Biochemist: The target is a clan AA aspartic protease: MGHTIVDIEISDMNGKHSEKVKALVDTGATLTTLPKQLADKLGIEPIRTEYVRTGAGIVKLDRGRAYIKLCGKEDAFSVWISDFIDKVLLGVVVLQSLGFEVDPTTEKLKPVPLLLY

The starting binder is a nanobody, numbered sequentially rather than by an antibody scheme: EVQLLESGGGLVQAGDSLRLSCAASGRIPSDYLMGWFRQAPGKEREFVAAIRWSSGTTYYADSVKGRFTISRDNAKNTVYLQMNSLKPEDTAIYYCAAFRAIDLVRTSPNSPDNYWGQGTQVTVSS

The predicted pose of the binder on its target:
């Protein structure tokens, strides 16, 4: 699953800055995580800092918000911001909210019906 | 396949310095971080410091920044944690780890691709 790379557009909440980037789809992550350098470039500021239980242990991460556009669909999402990574990790909340899943045979996204419930 | 061996823990007084070492047996993948987590009694294990094996880029928890320095010796497959100006709140078991950077931003509880040492006790008395 770490092999699915997609094109997305990320924007700040005021719509003043946007960037088209490649993101690694990470179905092991709930929220999308932005590299700190990208968040700074877009003016995406931390709302708060939180301690997160990760696979390696407790880590302090910043929380922000961003618009994310994927395959013509767009919404606002909570994101984590971290200087540990240099690529966007696209989390499962974005996929589910915008109606996508990873096709395991092609390693590409495929559309799926959204949940009405 | 990678085994990690920590050394250098001990009992010291507040304000003292201590140097931890962690030697790795086997090859550390180039995209891994190597460094330390710590666990104080009654608390969960938390990130302390790490160095990216490929680039030497260093990372520190806010609570230790400016006091601790992580470094590496690639020829010995070893990382060091120089701990200066120690405080009683630094008292913990310090675990050496080799792990993927992604595991510092994933919420999955376990990763079989990470390697952990057995831990070394650091106790800082007033």
């Amino acid at each position: 699953m770490g092999h699915t790379i997609v094109d997305i557009e990320i924007s700040d909440m005021n719509g003043k800055h946007s960037e088209k980037v490649k993101a690694l789809v990470d179905t092991g992550a709930t929220l999308t995580t932005l590299p700190k350098q990208l968040a700074d470039k877009l003016g995406i500021e931390p709302i708060r800092t939180e301690y997160v239980r990760t696979g390696a242990g407790i880590v302090k991460l910043d929380r922000g918000r961003a618009y994310i556009k994927l395959c013509g669909k767009e919404d606002a999402f909570s994101v984590w911001i971290s200087d540990f990574i240099d690529k966007v990790l696209l989390g499962v909340v974005v996929l589910q909210s915008l109606g996508f899943e990873v096709d395991p045979t092609t390693e590409k996204l495929k559309p799926v019906p959204l949940l009405l419930y | 396949e990678v085994q990690l061996l920590e050394s250098g823990g001990g009992l010291v007084q507040a304000g003292d310095s201590l140097r931890l070492s962690c030697a790795a047996s086997g090859r550390i993948p180039s995209d891994y971080l190597m460094g330390w987590f710590r666990q104080a009694p009654g608390k969960e294990r938390e990130f302390v410091a790490a160095i990216r094996w490929s680039s030497g880029t260093t990372y520190y928890a806010d609570s230790v920044k400016g006091r601790f320095t992580i470094s590496r010796d690639n020829a010995k497959n070893t990382v060091y944690l120089q701990m200066n100006s120690l405080k009683p709140e630094d008292t913990a078991i310090y675990y050496c780890a080799a792990f993927r950077a992604i595991d510092l931003v994933r919420t999955s509880p376990n990763s079989p691709d990470n390697y952990w040492g057995q831990g070394t006790q650091v106790t800082v008395s007033s």

Where do they meet?

Structural biologist: Binder framework residues Arg45 and Phe47 pair backbones with target Ile58, flanked by salt bridges to target Arg53 and Lys60. CDR2 lies against target Asp83 and Phe84, while CDR3 reaches target Asp26, Gly55 and a hydrophobic patch including Val59, Leu61 and Leu89. All structures and binding outcomes here are computed predictions, not measurements.

Biochemist: With that nanobody as the reference, what does Tyr59→Asp/Asn114→Ser do?

Structural biologist: Predicted affinity decreases. In CDR2, Tyr59 rests against target Asp83 and Phe84. Aspartate still touches Phe84 but brings a negative charge near Asp83, probably causing repulsion. Neither residue at CDR3 position 114 makes lasting contact.

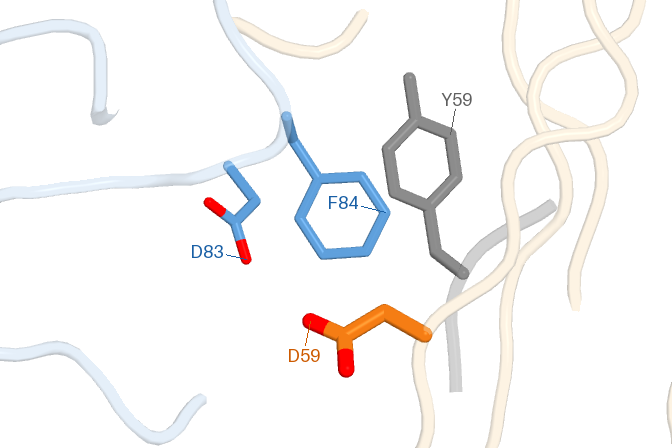
Tyr59→Asp beside target Asp83 and Phe84, with the old side chain gray, the new one orange and target residues blue. Here and below, any dashes link polar atoms that lie close in one sampled model; a bond that most other predictions lack is treated as absent in the text.

Biochemist: And Tyr59→His/Arg106→Tyr?

Structural biologist: This variant is less likely to bind, by the model. His59 keeps tyrosine's contacts and adds a hydrogen bond to target Asp83's backbone. In CDR3, Tyr106 replaces arginine's salt bridge to target Asp26 with a hydrogen bond, so the lost charge pairing may be the cost.

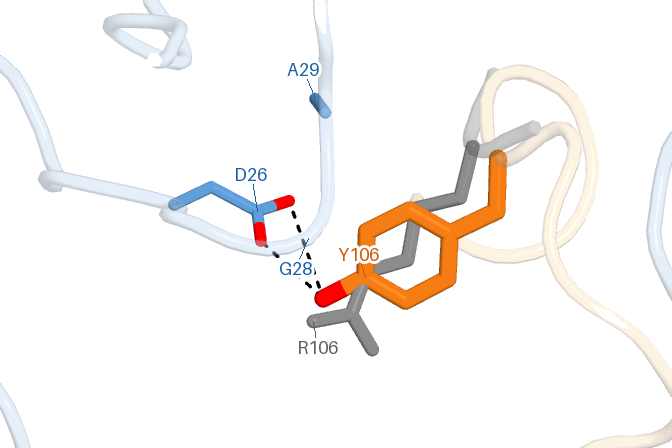
Arg106→Tyr with target Asp26, Gly28 and Ala29.

Biochemist: What about Tyr59→Val/Arg106→Tyr?

Structural biologist: Predicted affinity decreases sharply, and the model cannot place the binder reliably. Only position 59 differs from the previous variant, so valine suits it less than histidine here, perhaps being too short to cover target Asp83 and Phe84.

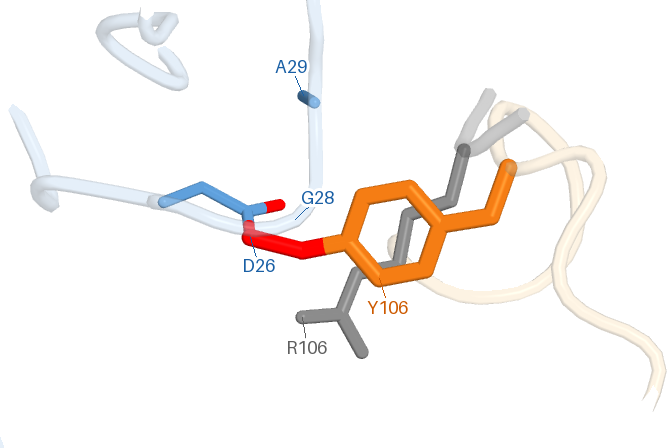
Arg106→Tyr near target Asp26, Gly28 and Ala29.

Biochemist: Leu104→Ser/Arg106→Gly?

Structural biologist: The pair is predicted to be very harmful, leaving no trustworthy arrangement to inspect. It removes both the CDR3 leucine lying against target Val59 and Phe84 and the salt bridge to target Asp26. Either loss could matter.

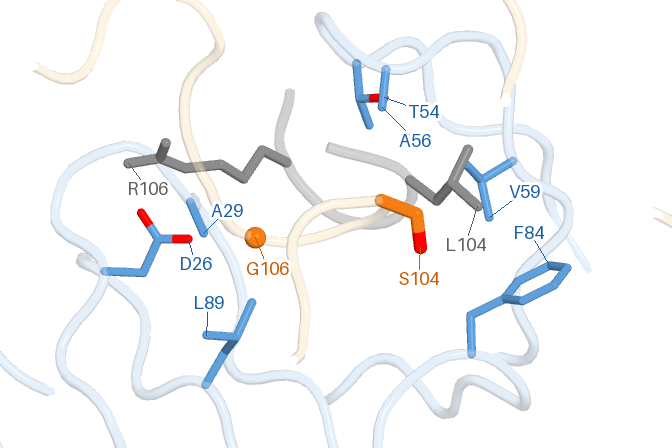
Leu104→Ser/Arg106→Gly with target Asp26, Val59, Phe84 and neighbors.

Biochemist: How does Ile102→Val/Thr107→Asp fare?

Structural biologist: Predicted affinity increases, making this the reference. Both positions are in CDR3. Valine preserves isoleucine's contact with target Leu89. Thr107 only grazes the target, whereas aspartate hydrogen-bonds to both the side chain and backbone of target Thr30. A carboxylate accepts such bonds well, which plausibly explains the gain.

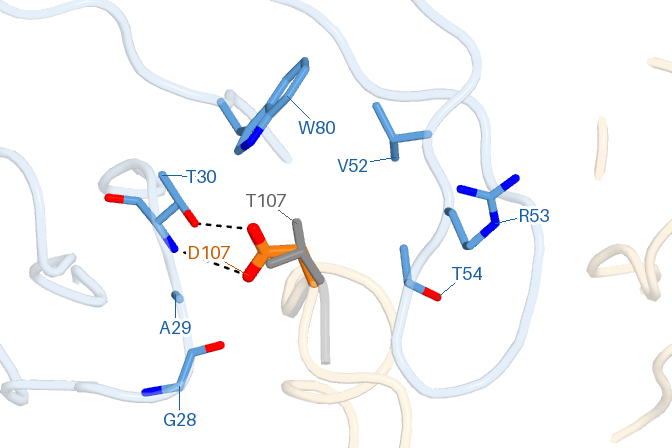
Thr107→Asp with target Thr30, Trp80 and neighbors.

Biochemist: Arg52→Tyr/Asp103→Glu?

Structural biologist: This is predicted to be neutral, so the reference stays. In CDR2, Tyr52 gives up arginine's hydrogen bond to target Phe84's backbone. In CDR3, Glu103 keeps a backbone bond to target Thr54 but loses that to Ala56. Binder Asp107 gains contact with target Trp80, possibly compensating.

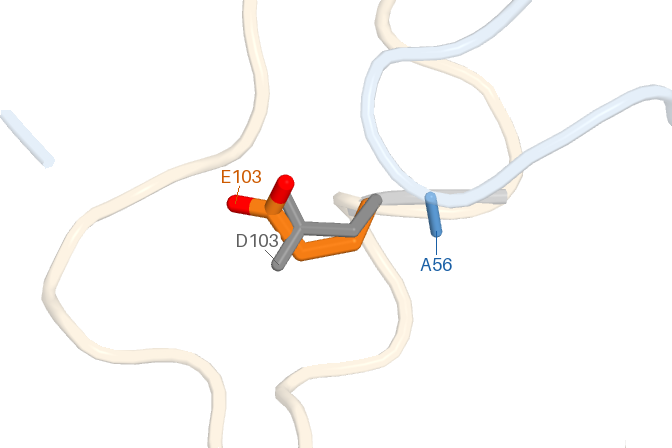
Asp103→Glu beside target Ala56.

Biochemist: What happens with Ser108→Arg/Asn110→Phe?

Structural biologist: The variant is more likely to bind, by the model, and becomes the reference. Ser108 pairs backbones with target Gly55. Arginine pairs with Gly28 instead, hydrogen-bonds to Thr27's backbone and extends along Ala29 and Val92. Further along CDR3, neither residue at 110 holds a contact, so arginine's reach is the likelier explanation.

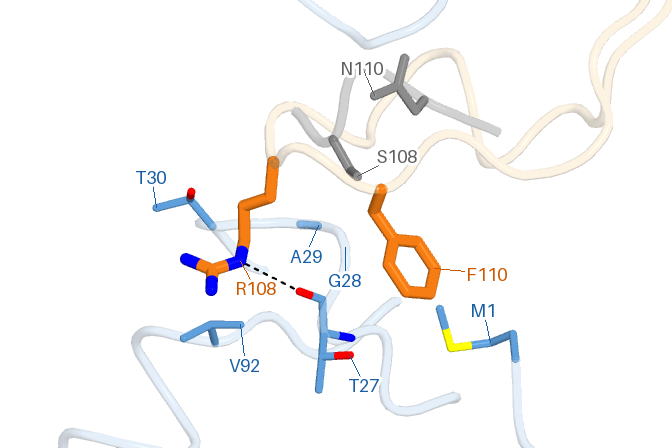
Ser108→Arg/Asn110→Phe with target Thr27, Gly28, Ala29, Val92 and neighbors.

Biochemist: And Val102→Ile/Arg108→Asn/Phe110→Asn?

Structural biologist: These swaps are predicted to be deleterious. Position 102 still meets target Leu89, and 110 remains uninvolved. The shorter Asn108 holds target Gly28 but loses Thr27, Ala29 and Val92, again suggesting that length matters there.

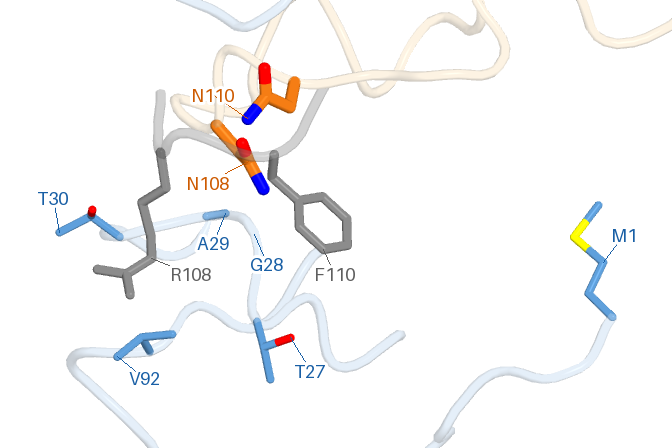
Arg108→Asn/Phe110→Asn with target Thr27, Gly28, Ala29, Val92 and neighbors.

Biochemist: Arg100→Lys/Asp107→Tyr?

Structural biologist: Predicted affinity falls steeply. CDR3 position 100 has little contact with either residue. Tyr107 abandons aspartate's bonds to target Gly28 and Thr30 and lies against Arg53 and Thr54 instead. Its neighbors in the binder lose contacts too, suggesting that the ring fits this polar spot poorly.

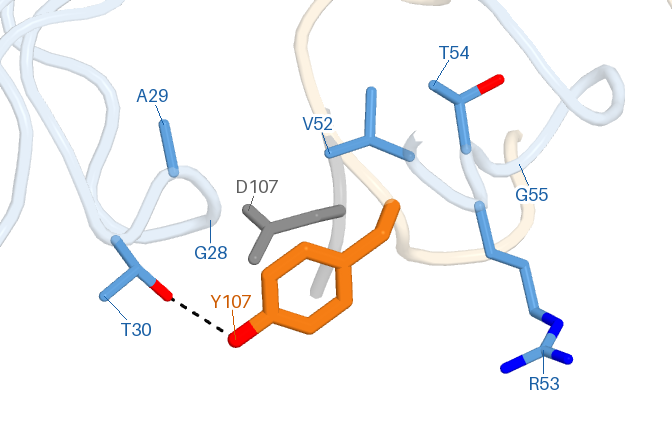
Asp107→Tyr with target Gly28, Thr30, Arg53, Thr54 and neighbors.

Biochemist: What about Asp107→Thr/Arg108→Ser?

Structural biologist: That variant is far less likely to bind, by the model. Thr107 keeps a hydrogen bond to target Thr30 but loses those to the Gly28 and Thr30 backbones. Ser108 returns to target Gly55, giving up arginine's contacts. Together they seem to loosen the hold on the target's Thr27–Thr30 loop.

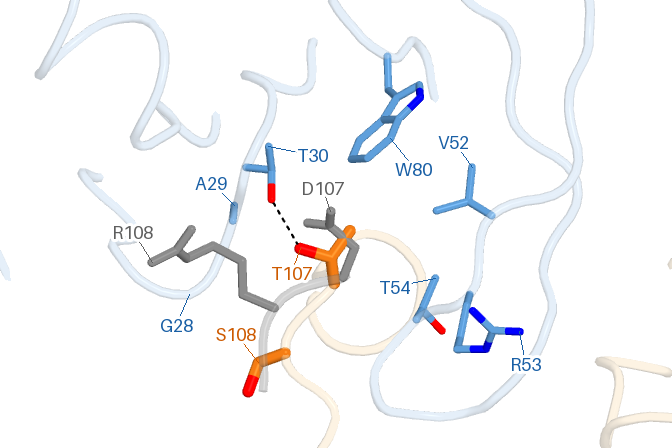
Asp107→Thr/Arg108→Ser with target Gly28, Ala29, Thr30, Trp80 and neighbors.

Biochemist: Arg106→Lys/Asp107→Gln?

Structural biologist: The combination is predicted to be strongly deleterious. Lysine preserves the salt bridge to target Asp26, but Gln107 loses the bonds to the target's Gly28 and Thr30 backbones, and binder Arg108 slips off target Ala29 and Val92. Keeping the charge pair is apparently not enough.

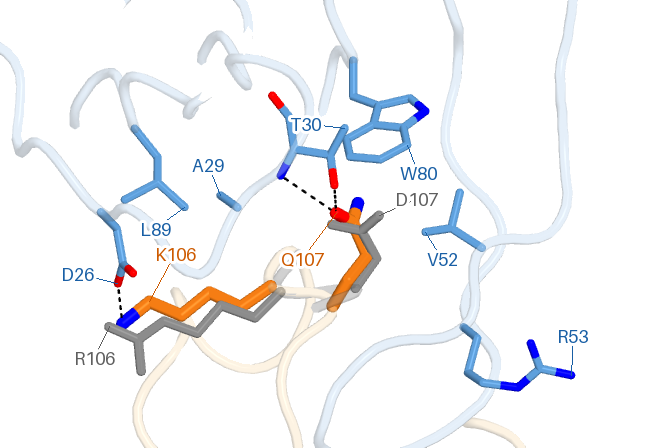
Arg106→Lys/Asp107→Gln with target Asp26, Thr30, Trp80, Leu89 and neighbors.

Biochemist: And Arg106→Pro/Phe110→Ser?

Structural biologist: By the model, binding becomes less likely. Pro106 leaves target Asp26 and Gly55 for Val52, Leu61 and Trp80, while Ser110 just brushes Gly55. Binder Leu104 and Val105 lose hydrophobic contacts, so proline's rigid backbone may be distorting CDR3.

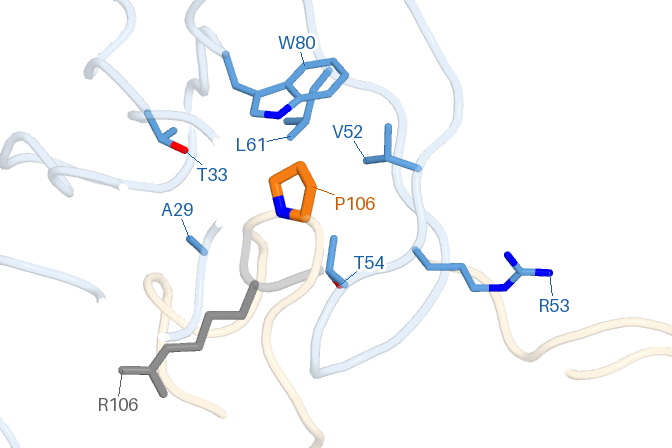
Arg106→Pro with target Val52, Leu61, Trp80 and neighbors.

Biochemist: Tyr59→Phe/Leu104→Glu/Arg106→Asn?

Structural biologist: Predicted affinity drops greatly, and the binder's placement is too uncertain to read new contacts. Position 59 loses only a hydroxyl, but 106 loses its charge, and glutamate replaces a leucine beside target Val59 and Phe84. Burying a charge there would be costly, though no swap is isolated.

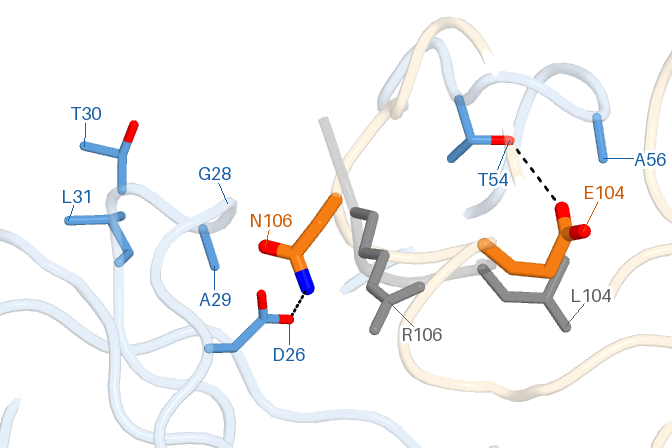
Leu104→Glu/Arg106→Asn with target Asp26, Thr54, Ala56 and neighbors.

Biochemist: What does Arg106→Tyr/Arg108→Ser do?

Structural biologist: It is predicted to be very harmful. Tyr106 hydrogen-bonds to target Asp26 but loses the salt bridge and the backbone pairing with Gly55. Ser108 retains only target Gly28. Neither position now offers Asp26 a positive partner, which may contribute.

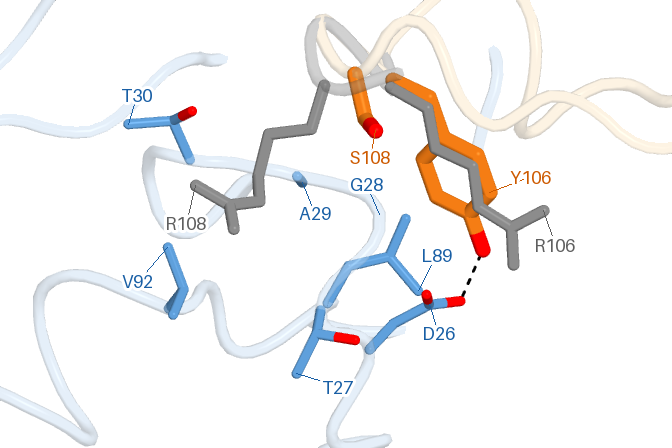
Arg106→Tyr/Arg108→Ser with target Asp26, Gly28, Ala29, Val92 and neighbors.

Biochemist: Tyr59→Leu/Arg100→Tyr/Phe110→Met?

Structural biologist: Predicted affinity decreases. Leu59 still touches target Asp83 and Phe84, position 100 stays clear, and Met110 gains contact with target Gly28. Binder Arg106 loses its backbone bond to target Gly55, but the contacts offer no clear explanation.

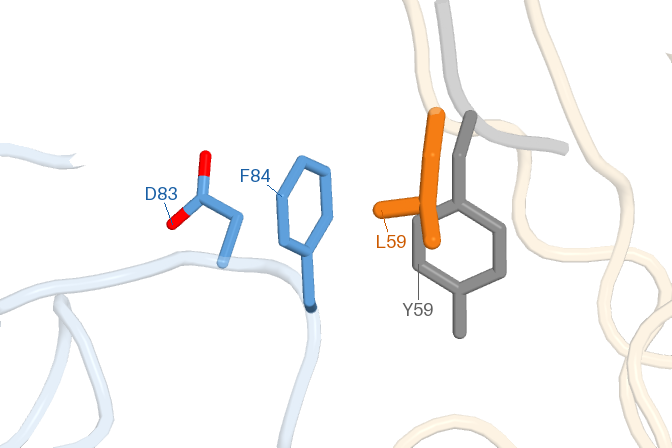
Tyr59→Leu beside target Asp83 and Phe84.

Biochemist: And Arg100→Tyr/Asp107→Gln/Arg108→Leu?

Structural biologist: This set is predicted to be harmful. Tyr100 makes no lasting contact, and here Gln107 keeps aspartate's hydrogen bonds. Leu108 holds target Gly28 but loses Thr27, Ala29 and Val92, so the missing arginine is a plausible cause.

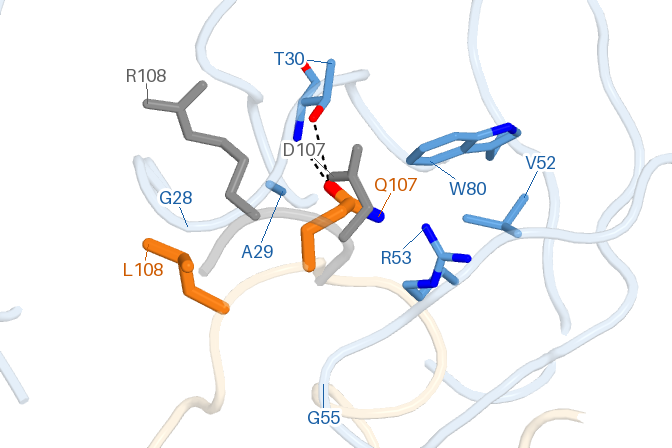
Asp107→Gln/Arg108→Leu with target Gly28, Ala29, Thr30, Trp80 and neighbors.

Biochemist: How about Val105→Ala/Arg106→Ser/Phe110→Leu?

Structural biologist: The variant is predicted to be beneficial and becomes the reference. Ala105 trades valine's contact with target Leu61 for Ile85 and a backbone hydrogen bond to Thr33. Ser106 leaves target Asp26 for Trp80, and binder Arg108 takes over both the Asp26 salt bridge and the Gly55 pairing, releasing its bonds to Thr27 and Gly28. Leu110 settles against target Gly55 and Ala56. Smaller side chains may let CDR3 reseat, but the credit belongs to the set.

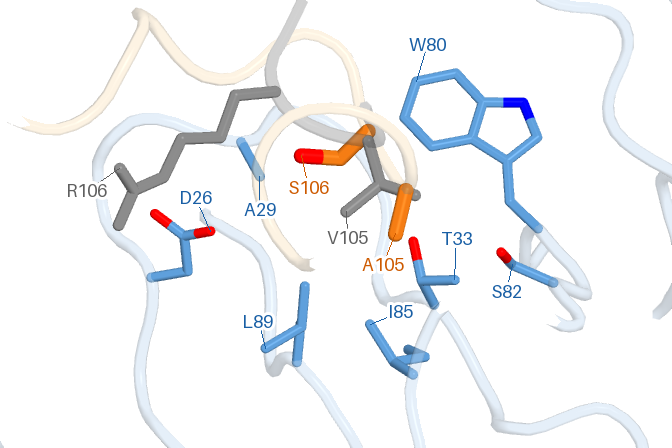
Val105→Ala/Arg106→Ser with target Asp26, Thr33, Trp80, Ile85 and neighbors.

Biochemist: Asp107→Gly/Arg108→Ser/Leu110→Asn?

Structural biologist: Binding becomes much less likely, by the model. Gly107 has no side chain to bond with target Thr30, Ser108 reduces the Asp26 salt bridge to a hydrogen bond, and Asn110 leaves target Ala56 and only skims Gly55. Several CDR3 anchors weaken at once.

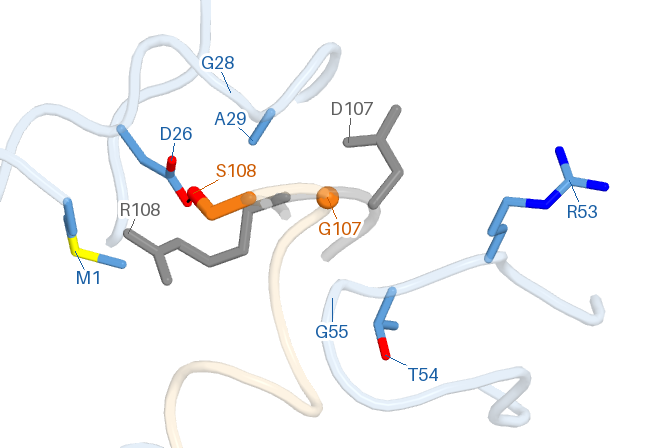
Asp107→Gly/Arg108→Ser with target Asp26, Gly28, Ala29, Gly55 and neighbors.

Biochemist: Which design comes out best overall?

Structural biologist: The one carrying Ile102→Val/Val105→Ala/Arg106→Ser/Thr107→Asp/Ser108→Arg/Asn110→Leu. Its predicted affinity is far higher than the starting nanobody's, and its interface is modelled with confidence.

Its sequence is: EVQLLESGGGLVQAGDSLRLSCAASGRIPSDYLMGWFRQAPGKEREFVAAIRWSSGTTYYADSVKGRFTISRDNAKNTVYLQMNSLKPEDTAIYYCAAFRAVDLASDRPLSPDNYWGQGTQVTVSS

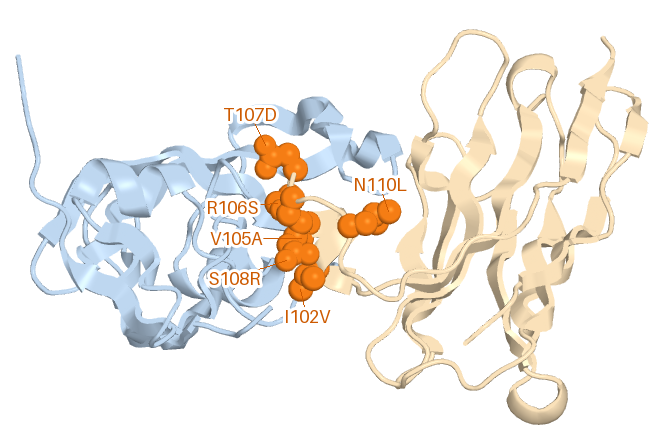
The final complex, with the target pale blue, the binder pale orange and side chains that differ from the start as orange spheres.

Biochemist: So what does this target want from a binder?

Structural biologist: The predictions favor aspartate at binder position 107, hydrogen-bonded to target Thr30, and a positive partner for target Asp26. Arg108 fills that role when accompanied by small residues at 105 and 106 and leucine at 110. They also favor hydrophobic side chains at 102, against target Ile85 and Leu89, and at 104, against Val59 and Phe84, with tyrosine at 59 covering Asp83 and Phe84. The framework's backbone pairing with target Ile58 and the salt bridges from binder Glu44 and Asp62 persist, although no variant tests them.

The predictions argue against aspartate or valine at 59, polar residues at 104, tyrosine or glycine at 107, shortening Arg108, and removing Arg106 without another cation taking over target Asp26. Every variant combines swaps, so these preferences are inferences.